# Fitting a nanobody to an ArsR/SmtB family transcription factor

A polar protein surface is awkward to bind: its charged groups are already well served by water, and a binder must compensate for whatever water it displaces. The site on this ArsR/SmtB family transcription factor from Fibrella forsythiae posed that problem, spreading mostly polar side chains across helices, strands and loops. Nothing was tested at the bench, and all structures and effects on binding were computed.

The target sequence: MPYQPTSTFEQAAYLLKGIAHPLRMQILKLLEQTPGLSVTDLMDRLQAEQSLVSHHLTRMRRKGLVVAEREGKNAYYSLSDQRFVTIIDLILDSRQLKALLGKAARGLAT

The starting nanobody: QVQLVESGGGLVQVGGSLRLSCVVSGSIDSGYSMGWYRQAPGKRREMVADITGNGGTRYAGSVKGRFTISRDNAKKTSYLQMNNVKPEDTGVYYCRLIFGEIYWGQGTQVTVSS

The predicted pose of the binder on its target:
């Protein structure tokens, strides 16, 4: 069966672009730890405005990174796949990121 | 192609215990999360317990301390241990899986009698 790497990698890149935002990464990490968080729960934990949290949740849901379930009047969000956080954790533990953080902490980049 | 099969429902006396099981069949990996919901006659389906792939849990207030959710990843199985059951625990219990999208089982009846 012929492999079509360009189309596959384009779809993978589209998905990764959905993760590649500081707030979205934080949302995904919180959802790994606690299933079913509402917009209000996320606002409180992230110290972020409702419109900003809702905006990112809508984008992530459309890309299939999170699912929403209604419980009473509220929508509760969960990870669609726990492996999206595994990707984030691998980056957070990378030698390159640790080096960048070390430079920023010491002010060496200025 | 993912299917959920609940088992372990039945009749249980007030104060008794019951263990529900939910087996996932089909092609699935470790990235999934599982949960249990219930629906009593005339009421909305409500969350009972939820567990993430890393083992993080959430419980409805009405069952906390009495029910325990767990998972056996090798068997692709979630368990709901129901202790000290009450009449209000009567209902149809549904297994719910999140793996890319949401999947539901057909439900298993739990009836608590005095």
């Amino acid at each position: 069966m012929p492999y079509q790497p360009t189309s596959t990698f384009e779809q993978a890149a589209y998905l990764l672009k959905g993760i590649a935002h500081p707030l979205r990464m934080q949302i995904l990490k919180l959802l790994e730890q606690t299933p079913g968080l509402s917009v209000t729960d996320l606002m409180d934990r992230l110290q972020a405005e409702q419109s900003l949290v809702s905006h990112h949740l809508t984008r992530m849901r459309r890309k299939g990174l999170v699912v929403a379930e209604r419980e009473g009047k509220n929508a509760y969000y969960s990870l669609s796949d726990q492996r999206f956080v595994t990707i984030i954790d691998l980056i957070l533990d990378s030698r390159q990121l640790k080096a960048l953080l070390g430079k920023a902490a010491r002010g060496l980049a200025t | 192609q993912v299917q959920l099969v609940e088992s372990g429902g039945g009749l249980v006396q007030v104060g008794g215990s019951l263990r529900l099981s939910c087996v996932v069949s089909g092609s699935i990996d470790s990235g999934y999360s599982m949960g249990w919901y219930r629906q009593a006659p005339g009421k909305r389906r409500e969350m009972v317990a939820d567990i993430t792939g890393n083992g993080g849990t959430r419980y409805a207030g009405s069952v906390k301390g009495r029910f325990t959710i767990s998972r056996d990843n090798a068997k692709k199985t979630s368990y709901l241990q129901m202790n000290n059951v009450k009449p209000e625990d009567t209902g149809v219990y549904y297994c719910r899986l999140i793996f890319g999208e949401i999947y539901w089982g057909q439900g298993t009846q739990v009836t608590v009698s005095s």

Residues are numbered sequentially along each chain, without an antibody numbering scheme. The nanobody's binding loops are CDR1, CDR2 and CDR3. In each round, a script made substitutions in the best design so far, called the reference.

## Round 1: G53Y and N54Q

In the binder's CDR2, Gly53 only grazed target Gln82, while Asn54 rested against target Glu32. The predicted effect on affinity was beneficial, and the pair entered the reference.

Tyr53 now lay against Gln82, and Gln54 reached both Glu32 and Gln82. Elsewhere, binder Phe99 gained contact with target Asp81 and Arg83, while binder Asp29 lost its salt bridge to Arg83. The larger side chains probably covered more of the target, though neither could be credited alone.

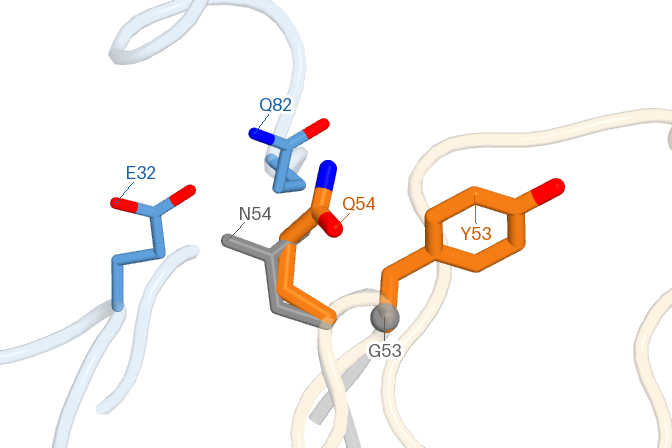
G53Y and N54Q beside target Glu32 and Gln82, with old side chains gray, new ones orange and target residues blue. Dashes in these pictures mark polar contacts in a single prediction; the text goes by what most predictions agree on, which may be fewer bonds.

## Round 2: G56H and R58N

Binder Gly56 skimmed target Gln33 and Pro35. Binder Arg58 lay across target Pro35 and Gly36, hydrogen-bonded to their backbone and formed a salt bridge with target Glu71. The thing to know about this pair is that it greatly weakened the modelled interaction, so it was dropped.

No reliable binding pose emerged. Asparagine, short and neutral, probably could not replace arginine's reach and charge, although histidine may also have crowded the loop.

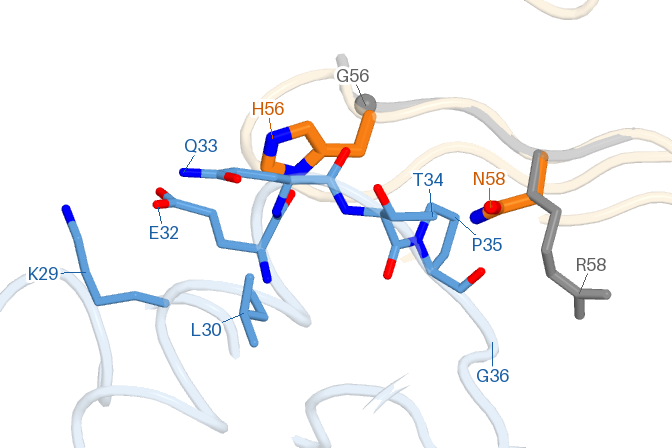
G56H and R58N, overlaid on the earlier pose, near target Gln33, Pro35 and Gly36.

## Round 3: I51R

Ile51 in CDR2 had only marginal contact with target Pro35. Following I51R, the complex was predicted to be less stable, and isoleucine stayed.

Arg51 touched Pro35 just as lightly. Binder Asp29 regained its salt bridge with target Arg83, and binder Phe99 lost contact with target Asp81. These shifts did not clearly explain the result, but position 51 may help support the loop's shape.

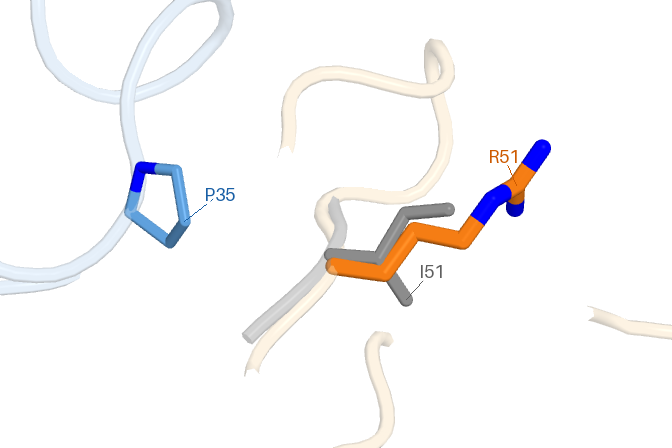
I51R beside target Pro35.

## Round 4: T52K and Q54N

Binder Thr52 hydrogen-bonded to the backbone of target Glu32 and nestled against Glu32 and Pro35. Binder Gln54 touched target Glu32 and Gln82. The computed effect on affinity was strongly detrimental, and the reference stood.

The variant could not be placed confidently. Since Asn54 had been accommodated in the starting design, suspicion fell more on the long lysine, although this round did not separate them.

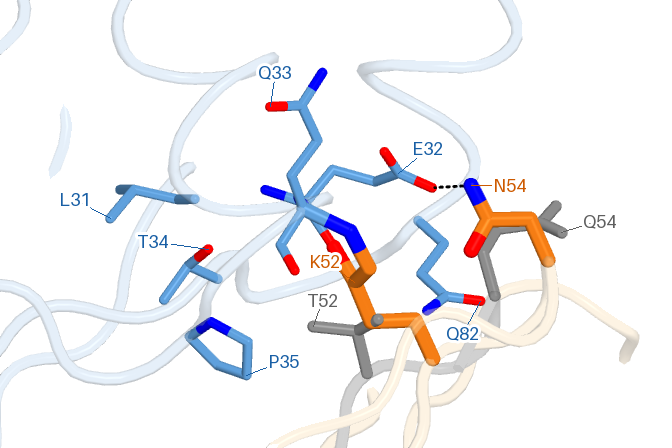
T52K and Q54N near target Glu32, Pro35 and Gln82.

## Round 5: T52D and R96Q

Binder Thr52, against target Glu32 and Pro35, changed along with CDR3's Arg96, the salt-bridge partner of target Glu69. Together the substitutions sharply weakened the predicted interaction, and neither was kept.

There was no dependable pose to inspect. Adding a negative charge while removing a positive one plausibly suited this acidic surface poorly.

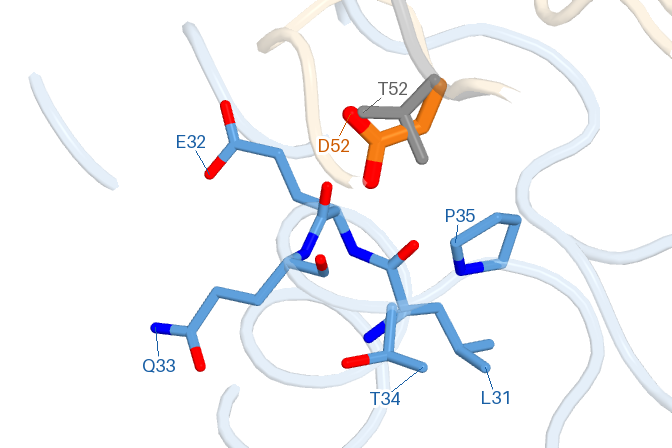
T52D, superimposed on the earlier pose, beside target residues Leu31 through Pro35.

## Round 6: T52L

Here binder Thr52, with its hydrogen bond to the backbone of target Glu32, was replaced alone. Following T52L, the modelled complex was far less stable, so threonine remained.

The binding geometry became uncertain. Leucine is bulkier and has no hydroxyl, suggesting that this position needed small size, a hydrogen-bond donor, or both.

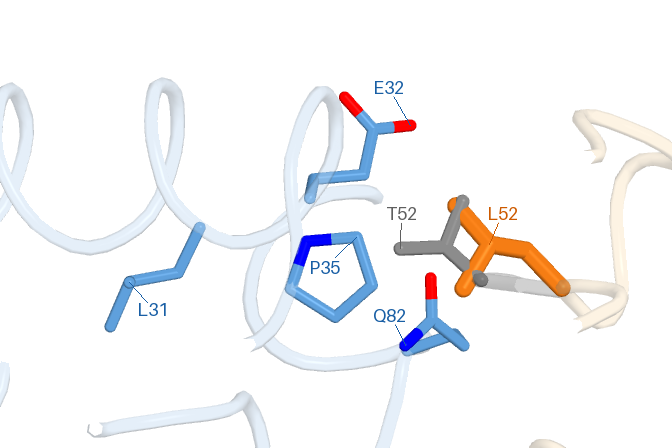
T52L among target Leu31, Glu32, Pro35 and Gln82.

## Round 7: T52S and R58K

These conservative substitutions altered binder Thr52 and Arg58, which together gripped the target from Glu32 to Gly36. The expected effect on affinity was detrimental, and both were discarded.

Ser52 kept the hydrogen bond to Glu32 but lost the packing against Glu32 and Pro35. Lys58 still lay on Pro35 and Gly36 and bonded to the Gly36 backbone, but lost the Pro35 hydrogen bond and the salt bridge to target Glu71. Threonine's methyl and arginine's branched, multi-donor tip may each have mattered.

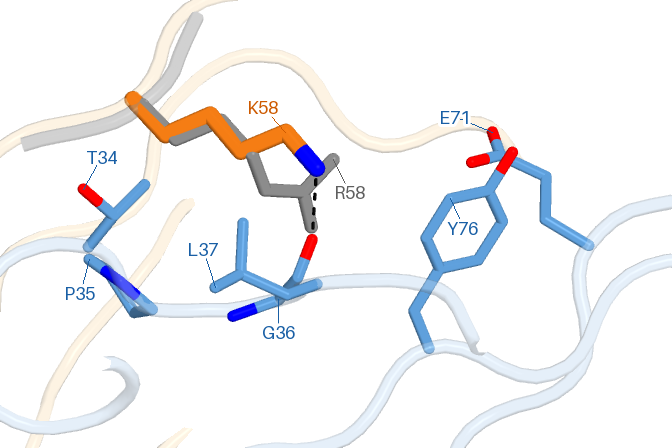
R58K near target Pro35, Gly36 and Glu71.

## Round 8: I98L and G100N

In CDR3, Ile98 sat against target Val67 and Ser80, and Gly100 shared a backbone-to-backbone hydrogen bond with Ser80. This pair greatly weakened the computed interaction and was not carried forward.

No convincing pose was found. Leucine's different branching may have spoiled the fit, or the loop may have needed a backbone conformation that glycine adopts more easily.

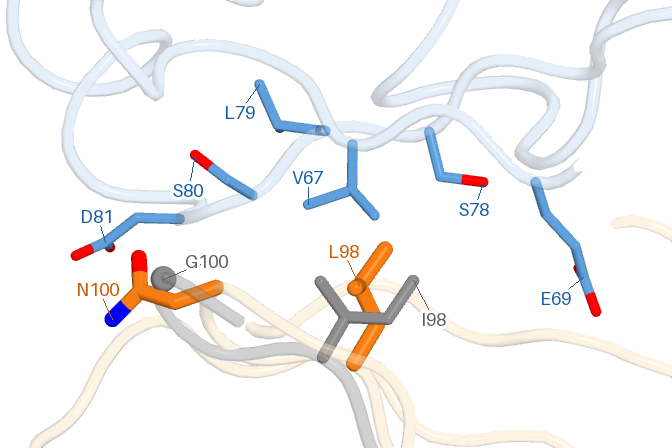
I98L and G100N near target Val67, Ser80 and Asp81.

## Round 9: I98R and F99D

Binder Ile98 covered target Val67 and Ser80, while its neighbor Phe99 leaned on target Asp81 and Arg83. With both replaced, the complex was predicted to be much less stable, leaving the reference unchanged.

The new contacts could not be assigned reliably. Arginine would have brought charge onto nonpolar Val67, and aspartate would have faced the like charge of Asp81; either could have been costly.

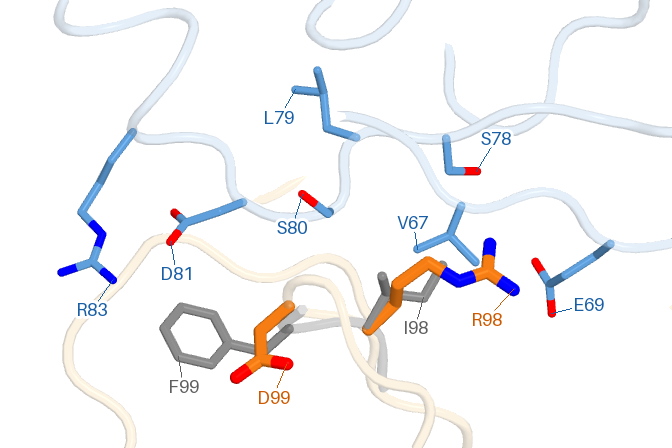
I98R and F99D, laid over the earlier pose, near target Val67, Ser80, Asp81 and Arg83.

## Round 10: S30Y

Ser30 in CDR1 scarcely reached target Arg83. The modelled effect of S30Y on affinity was beneficial, and this variant became the reference.

Tyr30 packed against target Gln82 and Arg83, made a backbone hydrogen bond to Arg83 and hydrogen-bonded to target Thr86. Binder Phe99 lost its Arg83 contact, but the ring's broader coverage of the helix apparently outweighed that.

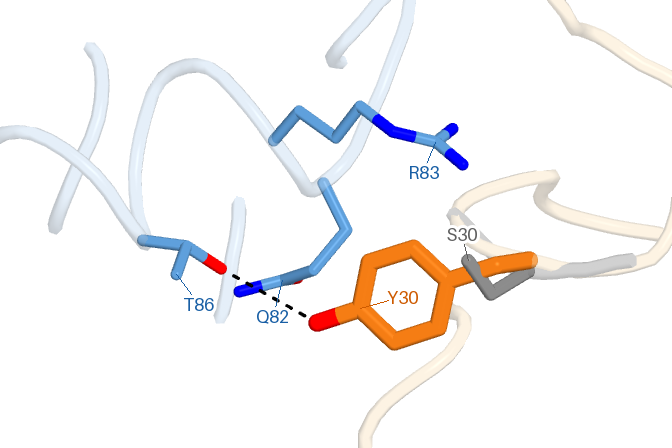
S30Y beside target Gln82, Arg83 and Thr86.

## Round 11: I51P and F99T

Binder Ile51 brushed target Pro35, and binder Phe99 rested on target Asp81. The point about this pair is that it severely weakened the predicted interaction, so it was set aside.

No trustworthy pose resulted. Proline may have distorted the backbone leading into CDR2, while threonine may have been too small to cover Asp81.

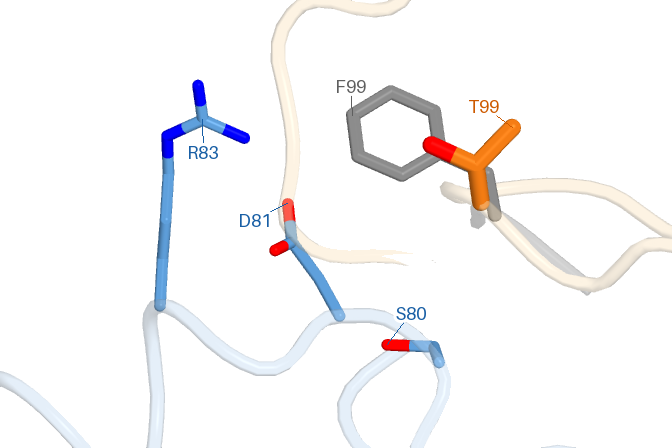
F99T, overlaid on the earlier pose, near target Ser80, Asp81 and Arg83.

## Round 12: G56I and R58Y

Binder Gly56 lay at the fringe of target Gln33 and Pro35, while binder Arg58 engaged target Pro35, Gly36 and Glu71. Following these substitutions, the computed complex was far less stable, and the reference held.

The nanobody's placement was unresolved. As in round 2, losing arginine's charge and hydrogen bonds was a likely cause, inseparable from the added bulk at position 56.

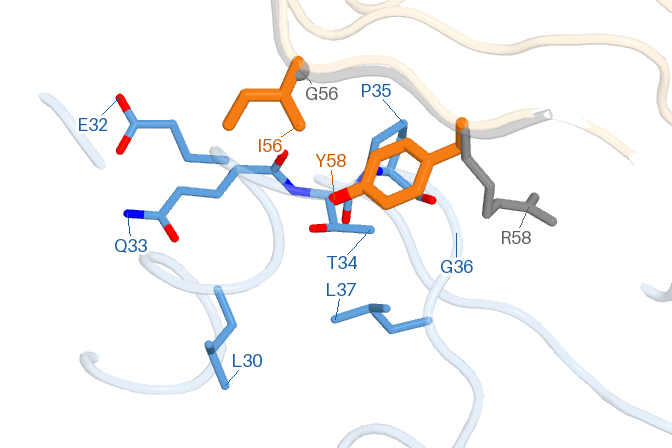
G56I and R58Y, superimposed on the earlier pose, near target Gln33, Pro35 and Gly36.

## Round 13: I98L and I102H

Both CDR3 isoleucines touched target Val67, with Ile98 also meeting target Ser80 and Ile102 meeting target Glu69. The predicted effect on affinity was heavily detrimental, and both isoleucines stayed.

No pose was well supported. The substitutions may have disrupted a small hydrophobic cluster around Val67. I98L had also featured in round 8, but was never isolated.

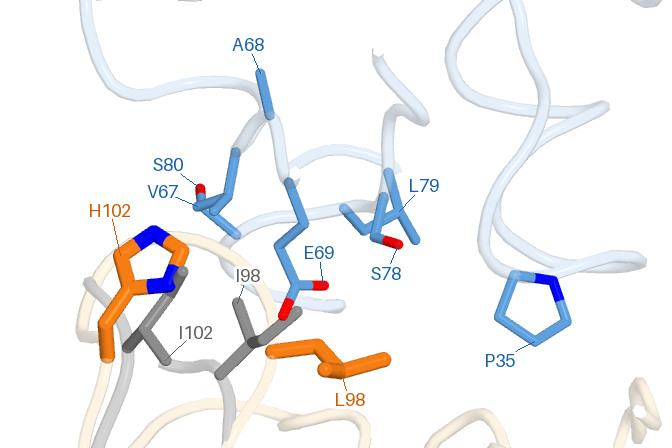
I98L and I102H, laid over the earlier pose, near target Val67, Glu69 and Ser80.

## Round 14: I51F

Binder Ile51, hardly in contact with target Pro35, was exchanged for an aromatic residue. I51F greatly weakened the modelled interaction and was rejected.

It left no clear pose, and so slight an original contact could not explain the loss. Position 51 usually faces into a nanobody's fold, so phenylalanine, arginine and proline may all have disturbed the support beneath CDR2.

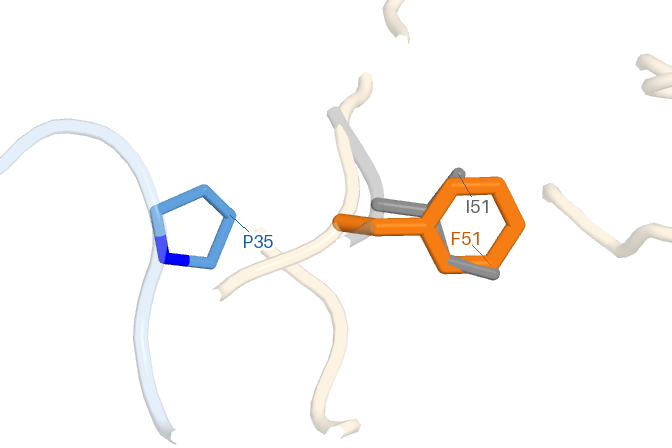
I51F, overlaid on the earlier pose, beside target Pro35.

## Round 15: Y30W and F99L

Binder Tyr30 contacted target Gln82, Arg83 and Thr86, and binder Phe99 lay against target Asp81. Following this pair, the complex was predicted to be more stable, and both substitutions joined the reference.

Trp30 kept the packing on Gln82 and Arg83 and the backbone hydrogen bond, while trading the Thr86 hydrogen bond for packing. Leu99 still touched Asp81, and binder Asp29 recovered its salt bridge with Arg83. The broader indole may have covered the helix better, though leucine could have contributed too.

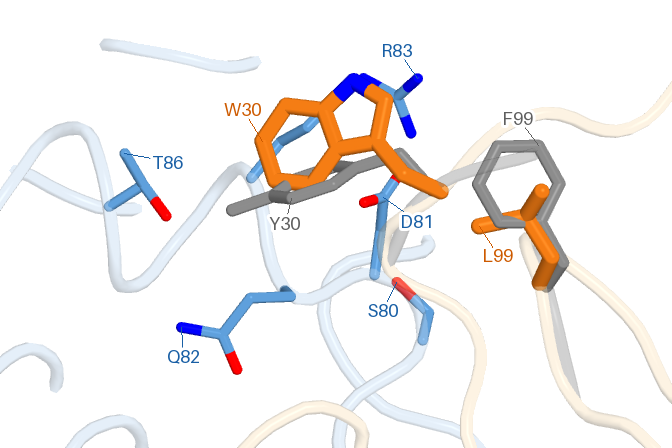
Y30W and F99L near target Asp81, Gln82, Arg83 and Thr86.

## Round 16: L99E

Binder Leu99 offered an uncharged surface to target Asp81. The computed effect of L99E on affinity was strongly detrimental, and leucine was retained.

Glu99 formed a salt bridge with target Arg83 but sat close to the negative Asp81. Repulsion and the cost of stripping water from a carboxylate probably exceeded the benefit.

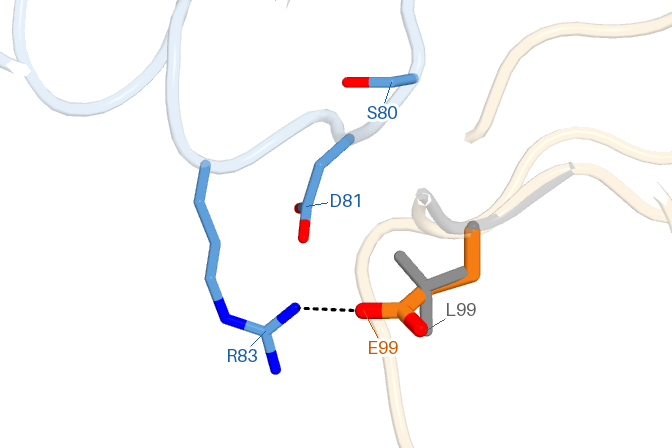
L99E beside target Ser80, Asp81 and Arg83.

## The final design: S30W, G53Y, N54Q and F99L

The best design came from round 15. It was predicted to bind far better than the starting nanobody, with a confidently modelled interface.

Its sequence: QVQLVESGGGLVQVGGSLRLSCVVSGSIDWGYSMGWYRQAPGKRREMVADITYQGGTRYAGSVKGRFTISRDNAKKTSYLQMNNVKPEDTGVYYCRLILGEIYWGQGTQVTVSS

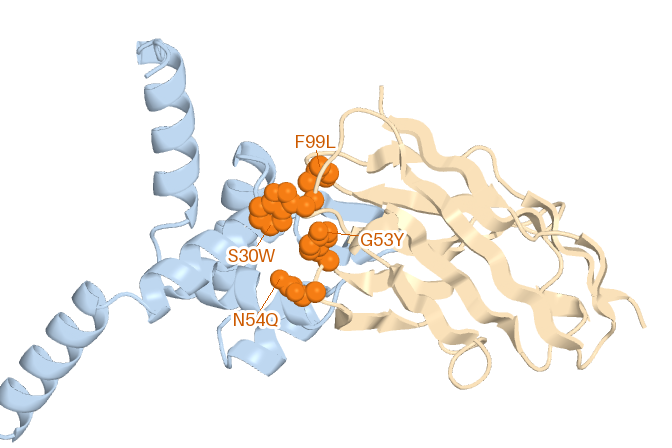
The whole final complex, with the target pale blue, the binder pale orange and side chains that differ from the start as orange spheres.

## What this target wants from a binder

The predictions favored large side chains over the helix bearing target Gln82, Arg83 and Thr86: an aromatic at binder position 30, with the Tyr53 and Gln54 pair against Gln82. Around target Pro35, they favored the binder's small, hydroxyl-bearing Thr52 and long, cationic Arg58, which also reached target Glu71.

In CDR3, the preferred designs kept Arg96 opposite target Glu69, Ile98 and Ile102 on target Val67, a hydrophobic residue at 99 against target Asp81, and Gly100 bonded to the backbone of target Ser80. Much of this evidence came from paired substitutions, leaving individual contributions uncertain.

The predictions disfavored bulk or charge at binder position 52, an acid at 99, enlarging Gly56 while removing Arg58, and replacing Ile51, however little it touched the target.